The target is the divalent-cation tolerance protein CutA from Planctomycetota.

Target sequence: MSDRVDDLAEDMANGLAYVTTTVANLDDAEKLAGELVSQSLAACVQIDGPITSHYRWAGKVQTSSEYRLSIKTSQKAWPRLLSKLPKMHPYEEPEIIMTKIDQFSPGYGSWVIDQTT

Starting nanobody sequence: EVQLLESGGGEVQPGGSLRLSCAASGFTFSRSGMSWYRQAPGKQREWVSYIRASGTTNYAESVKGRFTISRDNAKNTLYLQMSSLRAEDTAVYYCAKREGSGRIPIGSLAGLVWGQGTLVTVKP

In silico complex, binder last:
């Protein structure tokens, strides 16, 4: 077997990943989303916002306006994404969290895997 | 209490090199991101470089490729290796620790604890 059929089946079994991060403004969100897709770290990045974030920083509760990036990638690509995203990100310690996607439509799954190899 | 003490500054010729050090105490150094900033006479302090606890680094465009930030967690020491120095690099260099971390842009001046600074002079 010399084609991708065995590799695709293994990648499909490993599954997909849903990753989130946030940035302060739309320009940063669009730049980061474009870089993630162009480097094959994500198949698709959706930008939501503005959102309001409440958090404690420097002893005070802060409120800020942010944009959320919803990153669709593969489990296989996740270690590479986790390694590179901090270097690309405009924050010191950004939100970078992953949820496994165990179930997905087959055509969508194969497309995500193809885009992140 | 957080204490930061920079050293290693001095005079150099253009194209020369210097290695700055920052001795840190009063916090868990190995779990903290650390920065270098600099301030030329009459100018605002500007960000130079950032290193995370993980070791991941970021650089200001003006120093990228010439400066290297590093850390030695066993010695609680932050370093800045500067090479290919130019006259515009003349400044007081400050080691800085952010009070808190997370959703703050790299290079922000907010919430920093500073050292006393060390002077770097690159001769014209």
């Amino acid at each position: 077997m010399s084609d991708r059929v065995d590799d695709l089946a293994e990648d499909m079994a490993n599954g997909l990943a849903y990753v989130t991060t946030t940035v302060a403004n739309l320009d940063d969100a669009e730049k980061l989303a474009g870089e993630l897709v162009s480097q094959s770290l994500a198949a698709c990045v959706q930008i939501d916002g503005p959102i309001t974030s409440h958090y404690r920083w420097a002893g005070k509760v802060q409120t800020s306006s942010e944009y959320r990036l919803s990153i669709k990638t593969s489990q296989k690509a996740w270690p590479r994404l986790l390694s590179k995203l901090p270097k690309m990100h405009p924050y010191e310690e950004p939100e970078i969290i992953m949820t496994k996607i165990d179930q997905f439509s087959p055509g969508y799954g194969s497309w995500v895997i193809d885009q992140t190899t | 209490e957080v204490q930061l003490l920079e050293s290693g500054g001095g005079e150099v010729q253009p194209g020369g090199s210097l290695r700055l050090s920052c001795a840190a105490s009063g916090f868990t150094f190995s779990r903290s991101g650390m920065s270098w900033y600099r301030q030329a006479p009459g100018k605002q302090r500007e960000w130079v470089s950032y290193i995370r606890a993980s070791g991941t680094t970021n650089y200001a465009e003006s120093v990228k490729g010439r400066f290297t930030i590093s850390r030695d967690n066993a010695k609680n020491t932050l370093y800045l290796q500067m090479s290919s120095l130019r006259a515009e690099d003349t400044a007081v260099y400050y080691c800085a620790k952010r009070e808190g971390s997370g959703r703050i842009p790299i290079g922000s001046l907010a919430g920093l604890v500073w050292g006393q600074g060390t002077l770097v002079t690159v001769k014209p």

All structures and binding effects described here come from computational prediction rather than measurement.

## Mutant 1: G100Q and P105E

With G100Q and P105E introduced into CDR3, the binder's predicted affinity rises. Gly100 only grazes target Trp57, whereas glutamine lies against it and hydrogen-bonds to the Ala58 backbone. Glu105 meets target Tyr91 more fully than proline does, though it brings a negative charge near Asp28. Binder Ser101 also gains a hydrogen bond to target Glu92. The added contacts plausibly outweigh the repulsion, and both mutations carry forward as the running best.

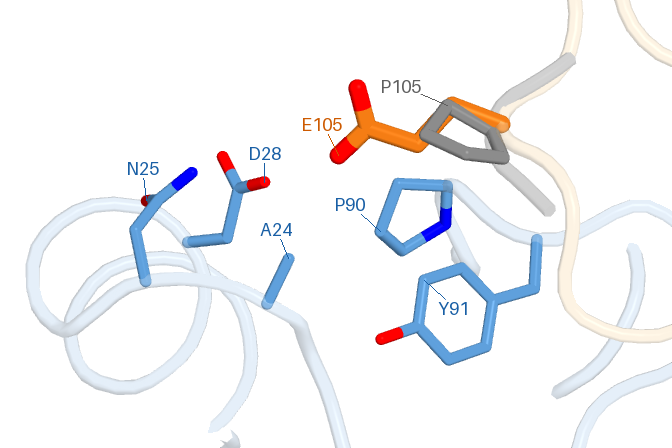
P105E near target Asp28, Pro90 and Tyr91, with the old side chain gray, the new one orange and target residues blue. In every panel, a dashed line is a polar contact in that particular model; only those that persist from model to model count as bonds in the text.

## Mutant 2: Y50K and G102K

The computed verdict on Y50K and G102K is much weaker binding. In the running best, Tyr50 of CDR2 rests against target Glu92, and Gly102 of CDR3 shares a backbone hydrogen bond with target Glu93. Lysines might seem suited to this acidic loop, but the mutant cannot be placed reliably, so its contacts offer no explanation. Neither mutation is kept.

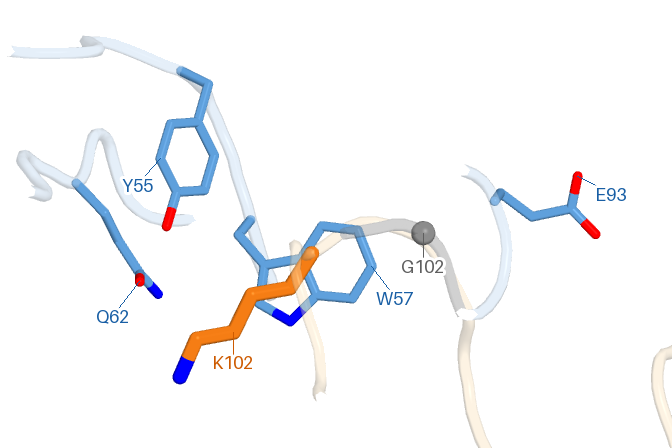
G102K laid onto the earlier design's pose, near target Tyr55, Trp57 and Glu93.

## Mutant 3: I106H and A110E

For I106H and A110E, both in CDR3, binding is expected to strengthen. Histidine preserves isoleucine's backbone hydrogen bond with target Pro90 and its fit against Pro90, Tyr91 and Glu92, while adding hydrogen bonds to the His89 and Tyr91 backbone. Binder position 110 has no stable contact before or after. A polar side chain satisfying the target loop's exposed backbone is therefore the likelier cause, although neither mutation is tested alone. This becomes the running best.

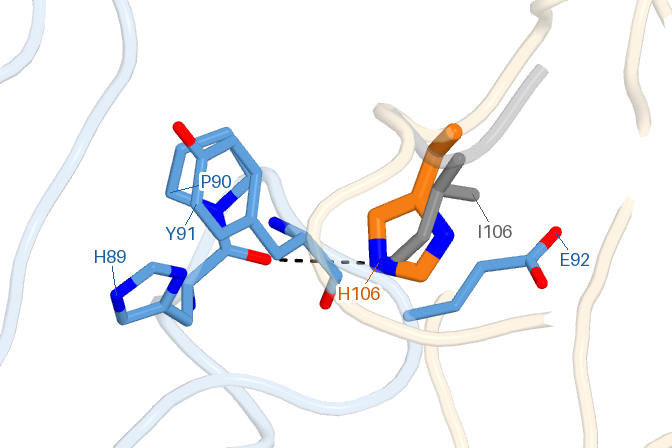
I106H beside target His89, Pro90, Tyr91 and Glu92.

## Mutant 4: G102I and H106I

The mutant carrying G102I and H106I is predicted to bind about as well as the running best. Restoring Ile106 removes histidine's extra hydrogen bonds. Ile102 leans on target Glu93 instead of bonding to its backbone, a role that binder Ser101 and Arg103 take over. Gains and losses may roughly cancel, and the running best stands.

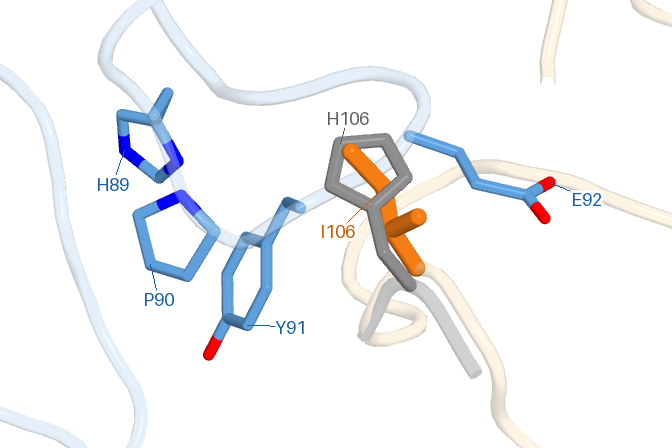
H106I against the target loop from His89 to Glu92.

## Mutant 5: R98H and R103T

With R98H and R103T in CDR3, modelled affinity falls sharply. Binder Arg98 forms a salt bridge with target Glu92. Binder Arg103 forms another with target Glu66, hydrogen-bonds to Ser53 and lies against Tyr55 and Tyr91. Both replacements are shorter and largely uncharged, but no dependable pose emerges to show which loss matters. Both are discarded.

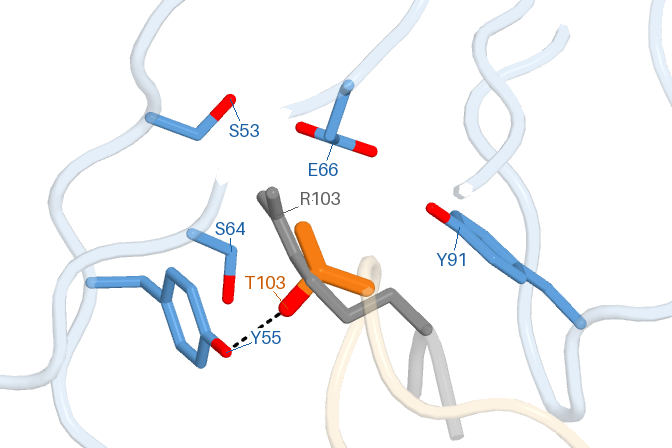
R103T among target Ser53, Tyr55, Glu66 and Tyr91.

## Mutant 6: Q100I and H106R

For Q100I and H106R, the predicted verdict is far poorer binding. Ile100 touches target Trp57 and Ala58, but its side chain cannot reproduce glutamine's hydrogen bonds to the Arg56 and Ala58 backbone. Arg106 retains histidine's hydrogen bonds while losing its packing against target Tyr91. Binder Arg52, Asn58 and Ser101 also lose hydrogen bonds, suggesting a disturbance that spreads across the interface. The running best is unchanged.

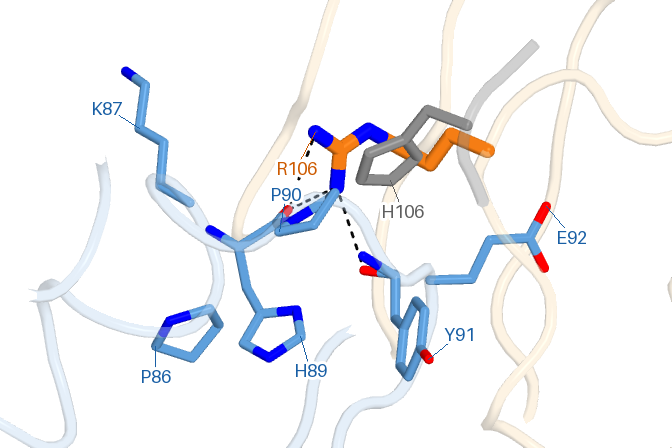
H106R near target Pro86, Lys87 and His89 through Glu92.

## Mutant 7: R103L and E105D

R103L and E105D are expected to reduce binding. Leu103 contacts target Tyr91 and Pro94 but leaves the strand residues Ser53, Tyr55 and Glu66 that arginine reaches. The shorter Asp105 loses touch with target Tyr91 while staying near the like charge of Asp28. Reduced coverage with no relief from repulsion could explain the decline, and neither mutation is retained.

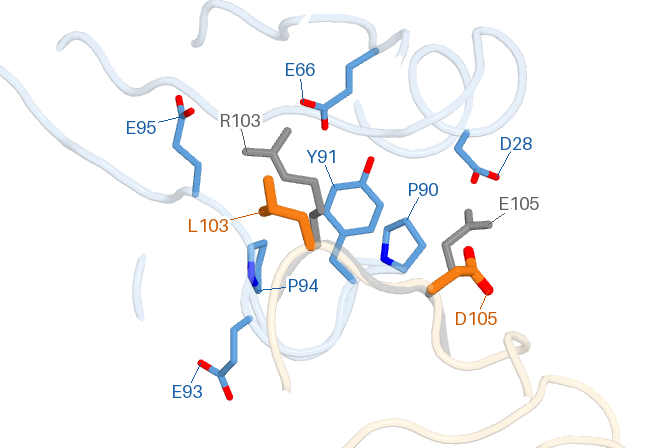
R103L and E105D with target Asp28, Glu66, Tyr91 and Pro94.

## Mutant 8: N58Y and Q100V

The N58Y and Q100V mutant binds far less well than the running best in the prediction. In CDR2, Asn58 hydrogen-bonds to the backbone of target Pro86 and Lys87; tyrosine lies against both but bonds only to Pro86. Binder Arg52 loses its hold on target Pro86 and Tyr91, perhaps because the ring crowds it. Val100, like isoleucine, offers only packing where glutamine supplies hydrogen bonds. The pair is set aside.

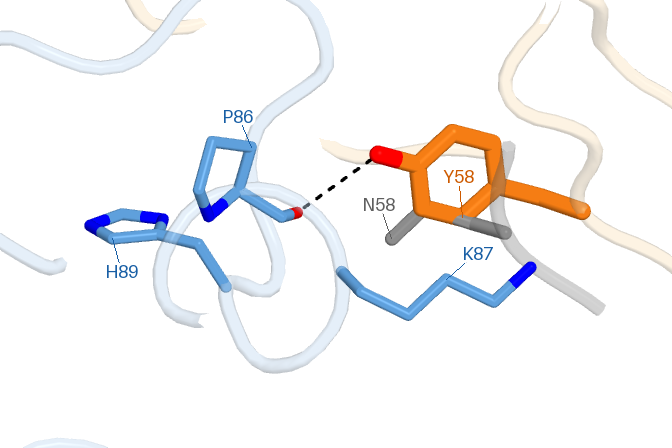
N58Y beside target Pro86, Lys87 and His89.

## Mutant 9: Q100Y and G102Y

With Q100Y and G102Y in place, computed affinity drops. Tyr100 covers target Trp57 and Ala58 and bonds to Trp57 through its own backbone, but glutamine's hydrogen bonds disappear. Tyr102 reaches target Tyr55 and gives up the backbone bond with Glu93, while binder Ile104 stops packing against target Glu92. The extra aromatic surface apparently fails to repay these losses, so the running best stays.

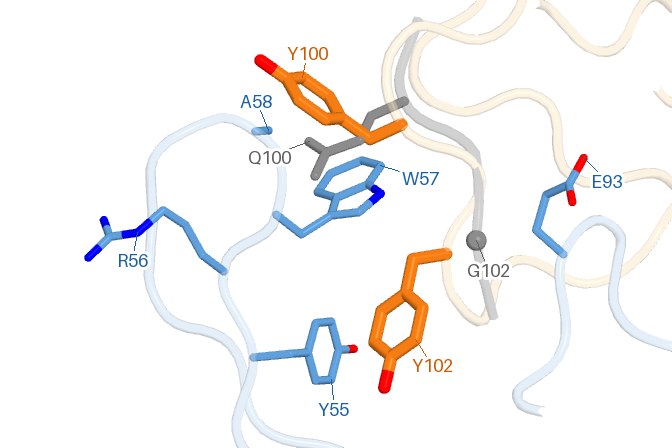
Q100Y and G102Y near target Tyr55, Trp57, Ala58 and Glu93.

## Mutant 10: N58L, S101D and I104Y

The modelled verdict on N58L, S101D and I104Y is weaker binding. Leu58 trades asparagine's hydrogen bonds for contact with target Lys87. Asp101 bonds through its backbone to target Trp57 but loses serine's bond to Glu92, a poor partner for another carboxylate. Tyr104 keeps isoleucine's contacts and adds a hydrogen bond to target Trp57. The first two mutations look more costly, though their effects cannot be separated. None carries forward.

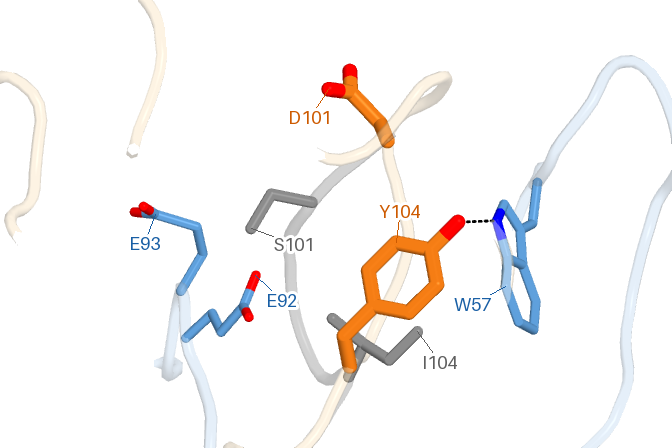
I104Y and S101D with target Trp57, Glu92 and Glu93.

## Mutant 11: N58Y and R98K

For N58Y and R98K, binding is expected to fall steeply. No trustworthy complex emerges. Lysine conserves the charge of binder Arg98 but lacks the flat guanidinium group that pairs well with a carboxylate such as target Glu92. Because N58Y also accompanies the large decline in mutant 8, lysine cannot take sole blame. Both are dropped.

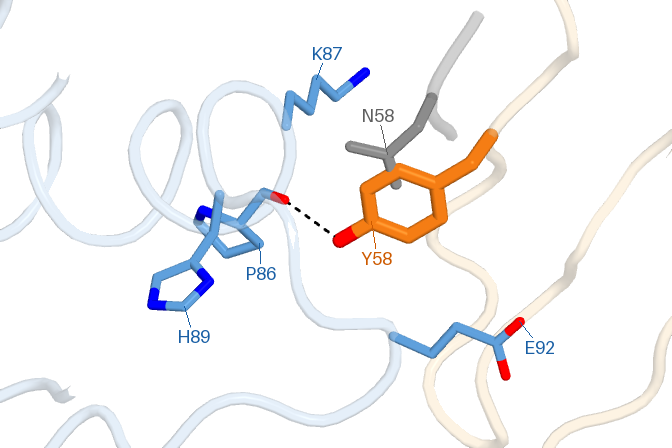
N58Y near target Pro86, Lys87, His89 and Glu92.

## Mutant 12: S101W, R103M and I104N

The mutant combining S101W, R103M and I104N is predicted to bind less well than the running best. Trp101 exchanges the hydrogen bond to target Glu92 for contact with Glu93. Met103 covers much the same surface as arginine without its polar bonds. Asn104 keeps the backbone bond with target Glu92 but loses isoleucine's packing against Trp57 and Glu92. Losing that nonpolar contact is one plausible cost among several. The running best remains.

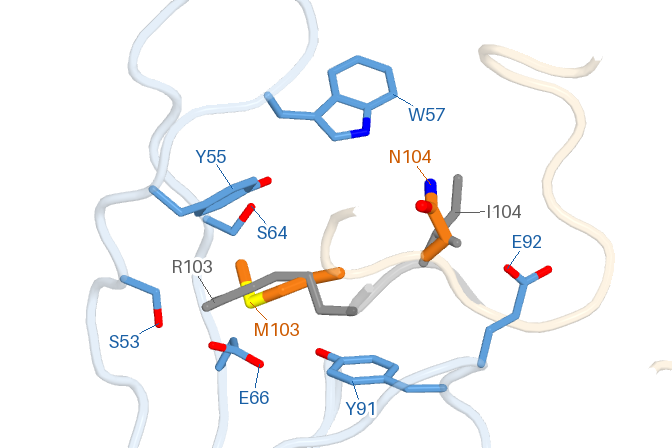
R103M and I104N among target Tyr55, Trp57, Glu66, Tyr91 and Glu92.

## Mutant 13: S35F, R98Y and R103K

With S35F, R98Y and R103K introduced, predicted affinity is far lower. Ser35 in CDR1 only brushes target Glu92, so phenylalanine adds bulk near the carboxylate just as Tyr98 removes its salt-bridge partner. Lys103 retains a positive charge, but the pose is too uncertain to say whether it reaches target Glu66. Another decline involving binder Arg98 suggests that this residue matters. The mutations are not kept.

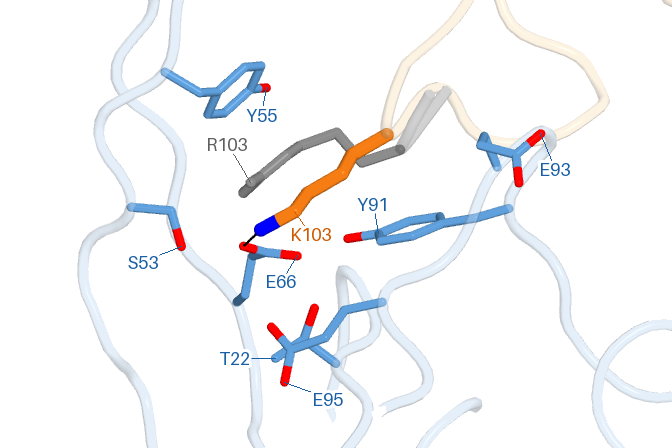
R103K near target Ser53, Tyr55, Glu66 and Tyr91.

## Mutant 14: Q100V, R103E and E105I

The computed verdict for Q100V, R103E and E105I is poorer binding. Val100 again forfeits glutamine's hydrogen bonds. Glu103 touches target Tyr91 and bonds to the Glu95 backbone, but replaces a salt bridge with likely repulsion from Glu66 and Glu95. Ile105 maintains contact with target Tyr91 and removes the like charge near Asp28. Any benefit from that appears outweighed, and the running best holds.

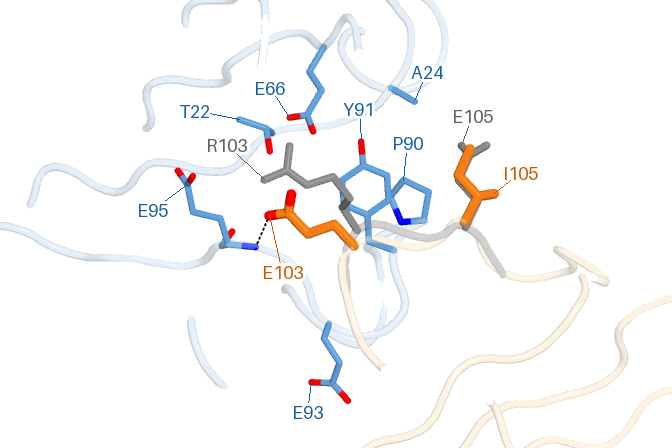
R103E and E105I with target Glu66, Pro90, Tyr91 and Glu95.

## Mutant 15: Y50N and R52Y

Y50N and R52Y, both in CDR2, are expected to weaken binding greatly. In the running best, Tyr50 lies against target Glu92 and hydrogen-bonds to Glu93, while binder Arg52 bonds to the backbone of target Pro86, Tyr91 and Glu92. Asparagine lacks tyrosine's reach, and tyrosine lacks arginine's array of donors. This network is probably disrupted, although no reliable pose is available to confirm it. Both mutations are left behind.

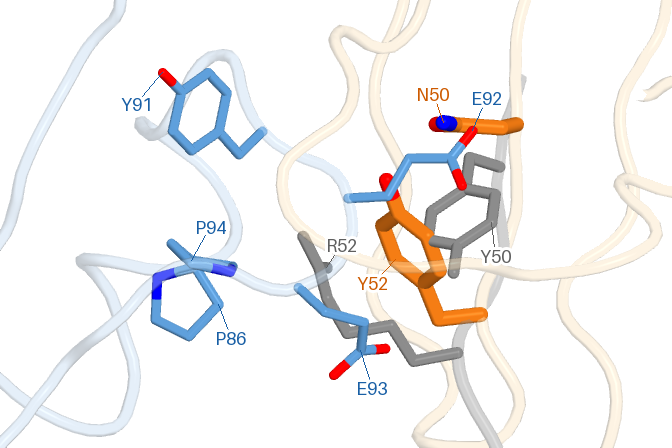
R52Y and Y50N beside target Pro86, Tyr91, Glu92 and Glu93.

## Mutant 16: G102P, R103V and H106K

The mutant carrying G102P, R103V and H106K is predicted to bind better than the running best. Pro102 gives up the backbone bond with target Glu93 and settles against Tyr55. Val103 loses arginine's salt bridge and hydrogen bond but, unlike leucine, stays on the target's strands, contacting Tyr55, Ser64 and Glu66 as well as loop residue Tyr91.

Lys106 keeps the bonds to target His89 and Pro90, loses the one to Tyr91 and reaches the backbone of Pro86 and Lys87, whose carbonyls should suit its charged amine. CDR3 also rearranges its contacts, with binder Glu99 meeting target Trp57 as binder Gln100 leaves it. A stiffer loop and lysine's reach may compensate for the lost salt bridge, but no mutation can be credited alone. All three are kept.

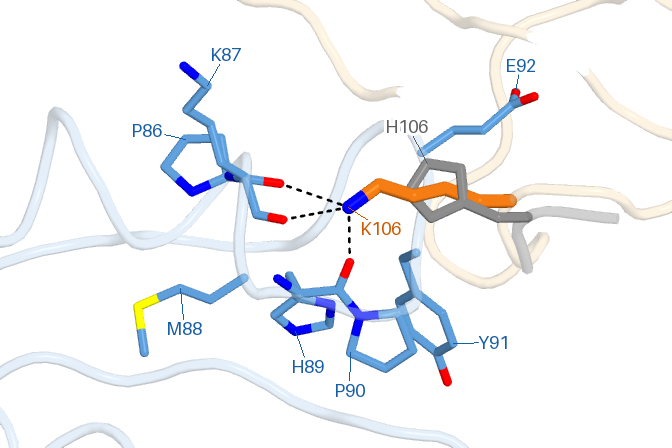
H106K along the target loop from Pro86 to Glu92.

## What the target wants

Mutant 16 is the best design overall, with much stronger predicted binding than the start and a confidently modelled interface. It carries G100Q, G102P, R103V, P105E, I106K and A110E.

Final sequence: EVQLLESGGGEVQPGGSLRLSCAASGFTFSRSGMSWYRQAPGKQREWVSYIRASGTTNYAESVKGRFTISRDNAKNTLYLQMSSLRAEDTAVYYCAKREQSPVIEKGSLEGLVWGQGTLVTVKP

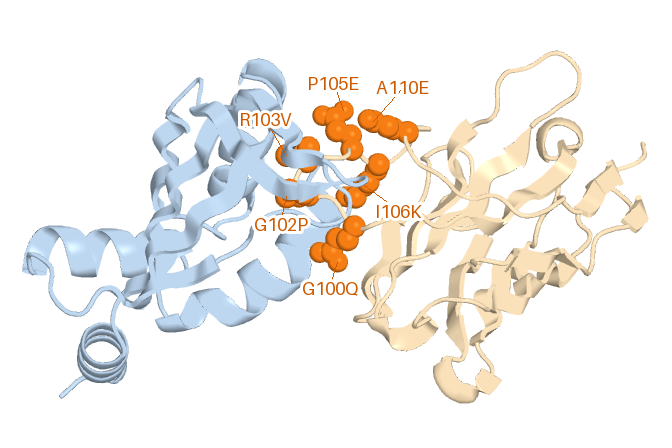
The final complex, with the target pale blue, the binder pale orange and side chains that differ from the start as orange spheres.

The predictions favor hydrogen-bond donors and positive charge along the target loop from Pro86 to Glu93. Binder Arg98 pairs with target Glu92, binder Tyr50 bonds to target Glu93, and binder Arg52, Asn58 and Lys106 engage the loop's backbone. Histidine and lysine at 106 each feature in a predicted gain, whereas arginine, tested only with Q100I, does not.

Against target Tyr55, Trp57 and Tyr91, the favored binder presents compact nonpolar side chains: Pro102, Val103 and Ile104. The salt bridge to target Glu66 is dispensable in that combination, though leucine and methionine at 103 accompany predicted losses. Glutamine is the best-supported choice at binder position 100, even though it ends up against target Glu93.

The predictions argue against replacing binder Tyr50, Arg52 or Arg98, putting hydrophobic or aromatic residues at 58 or 100, and placing acids at 101 or 103 near the target's glutamates. Since every mutant combines mutations, each of these preferences is an inference.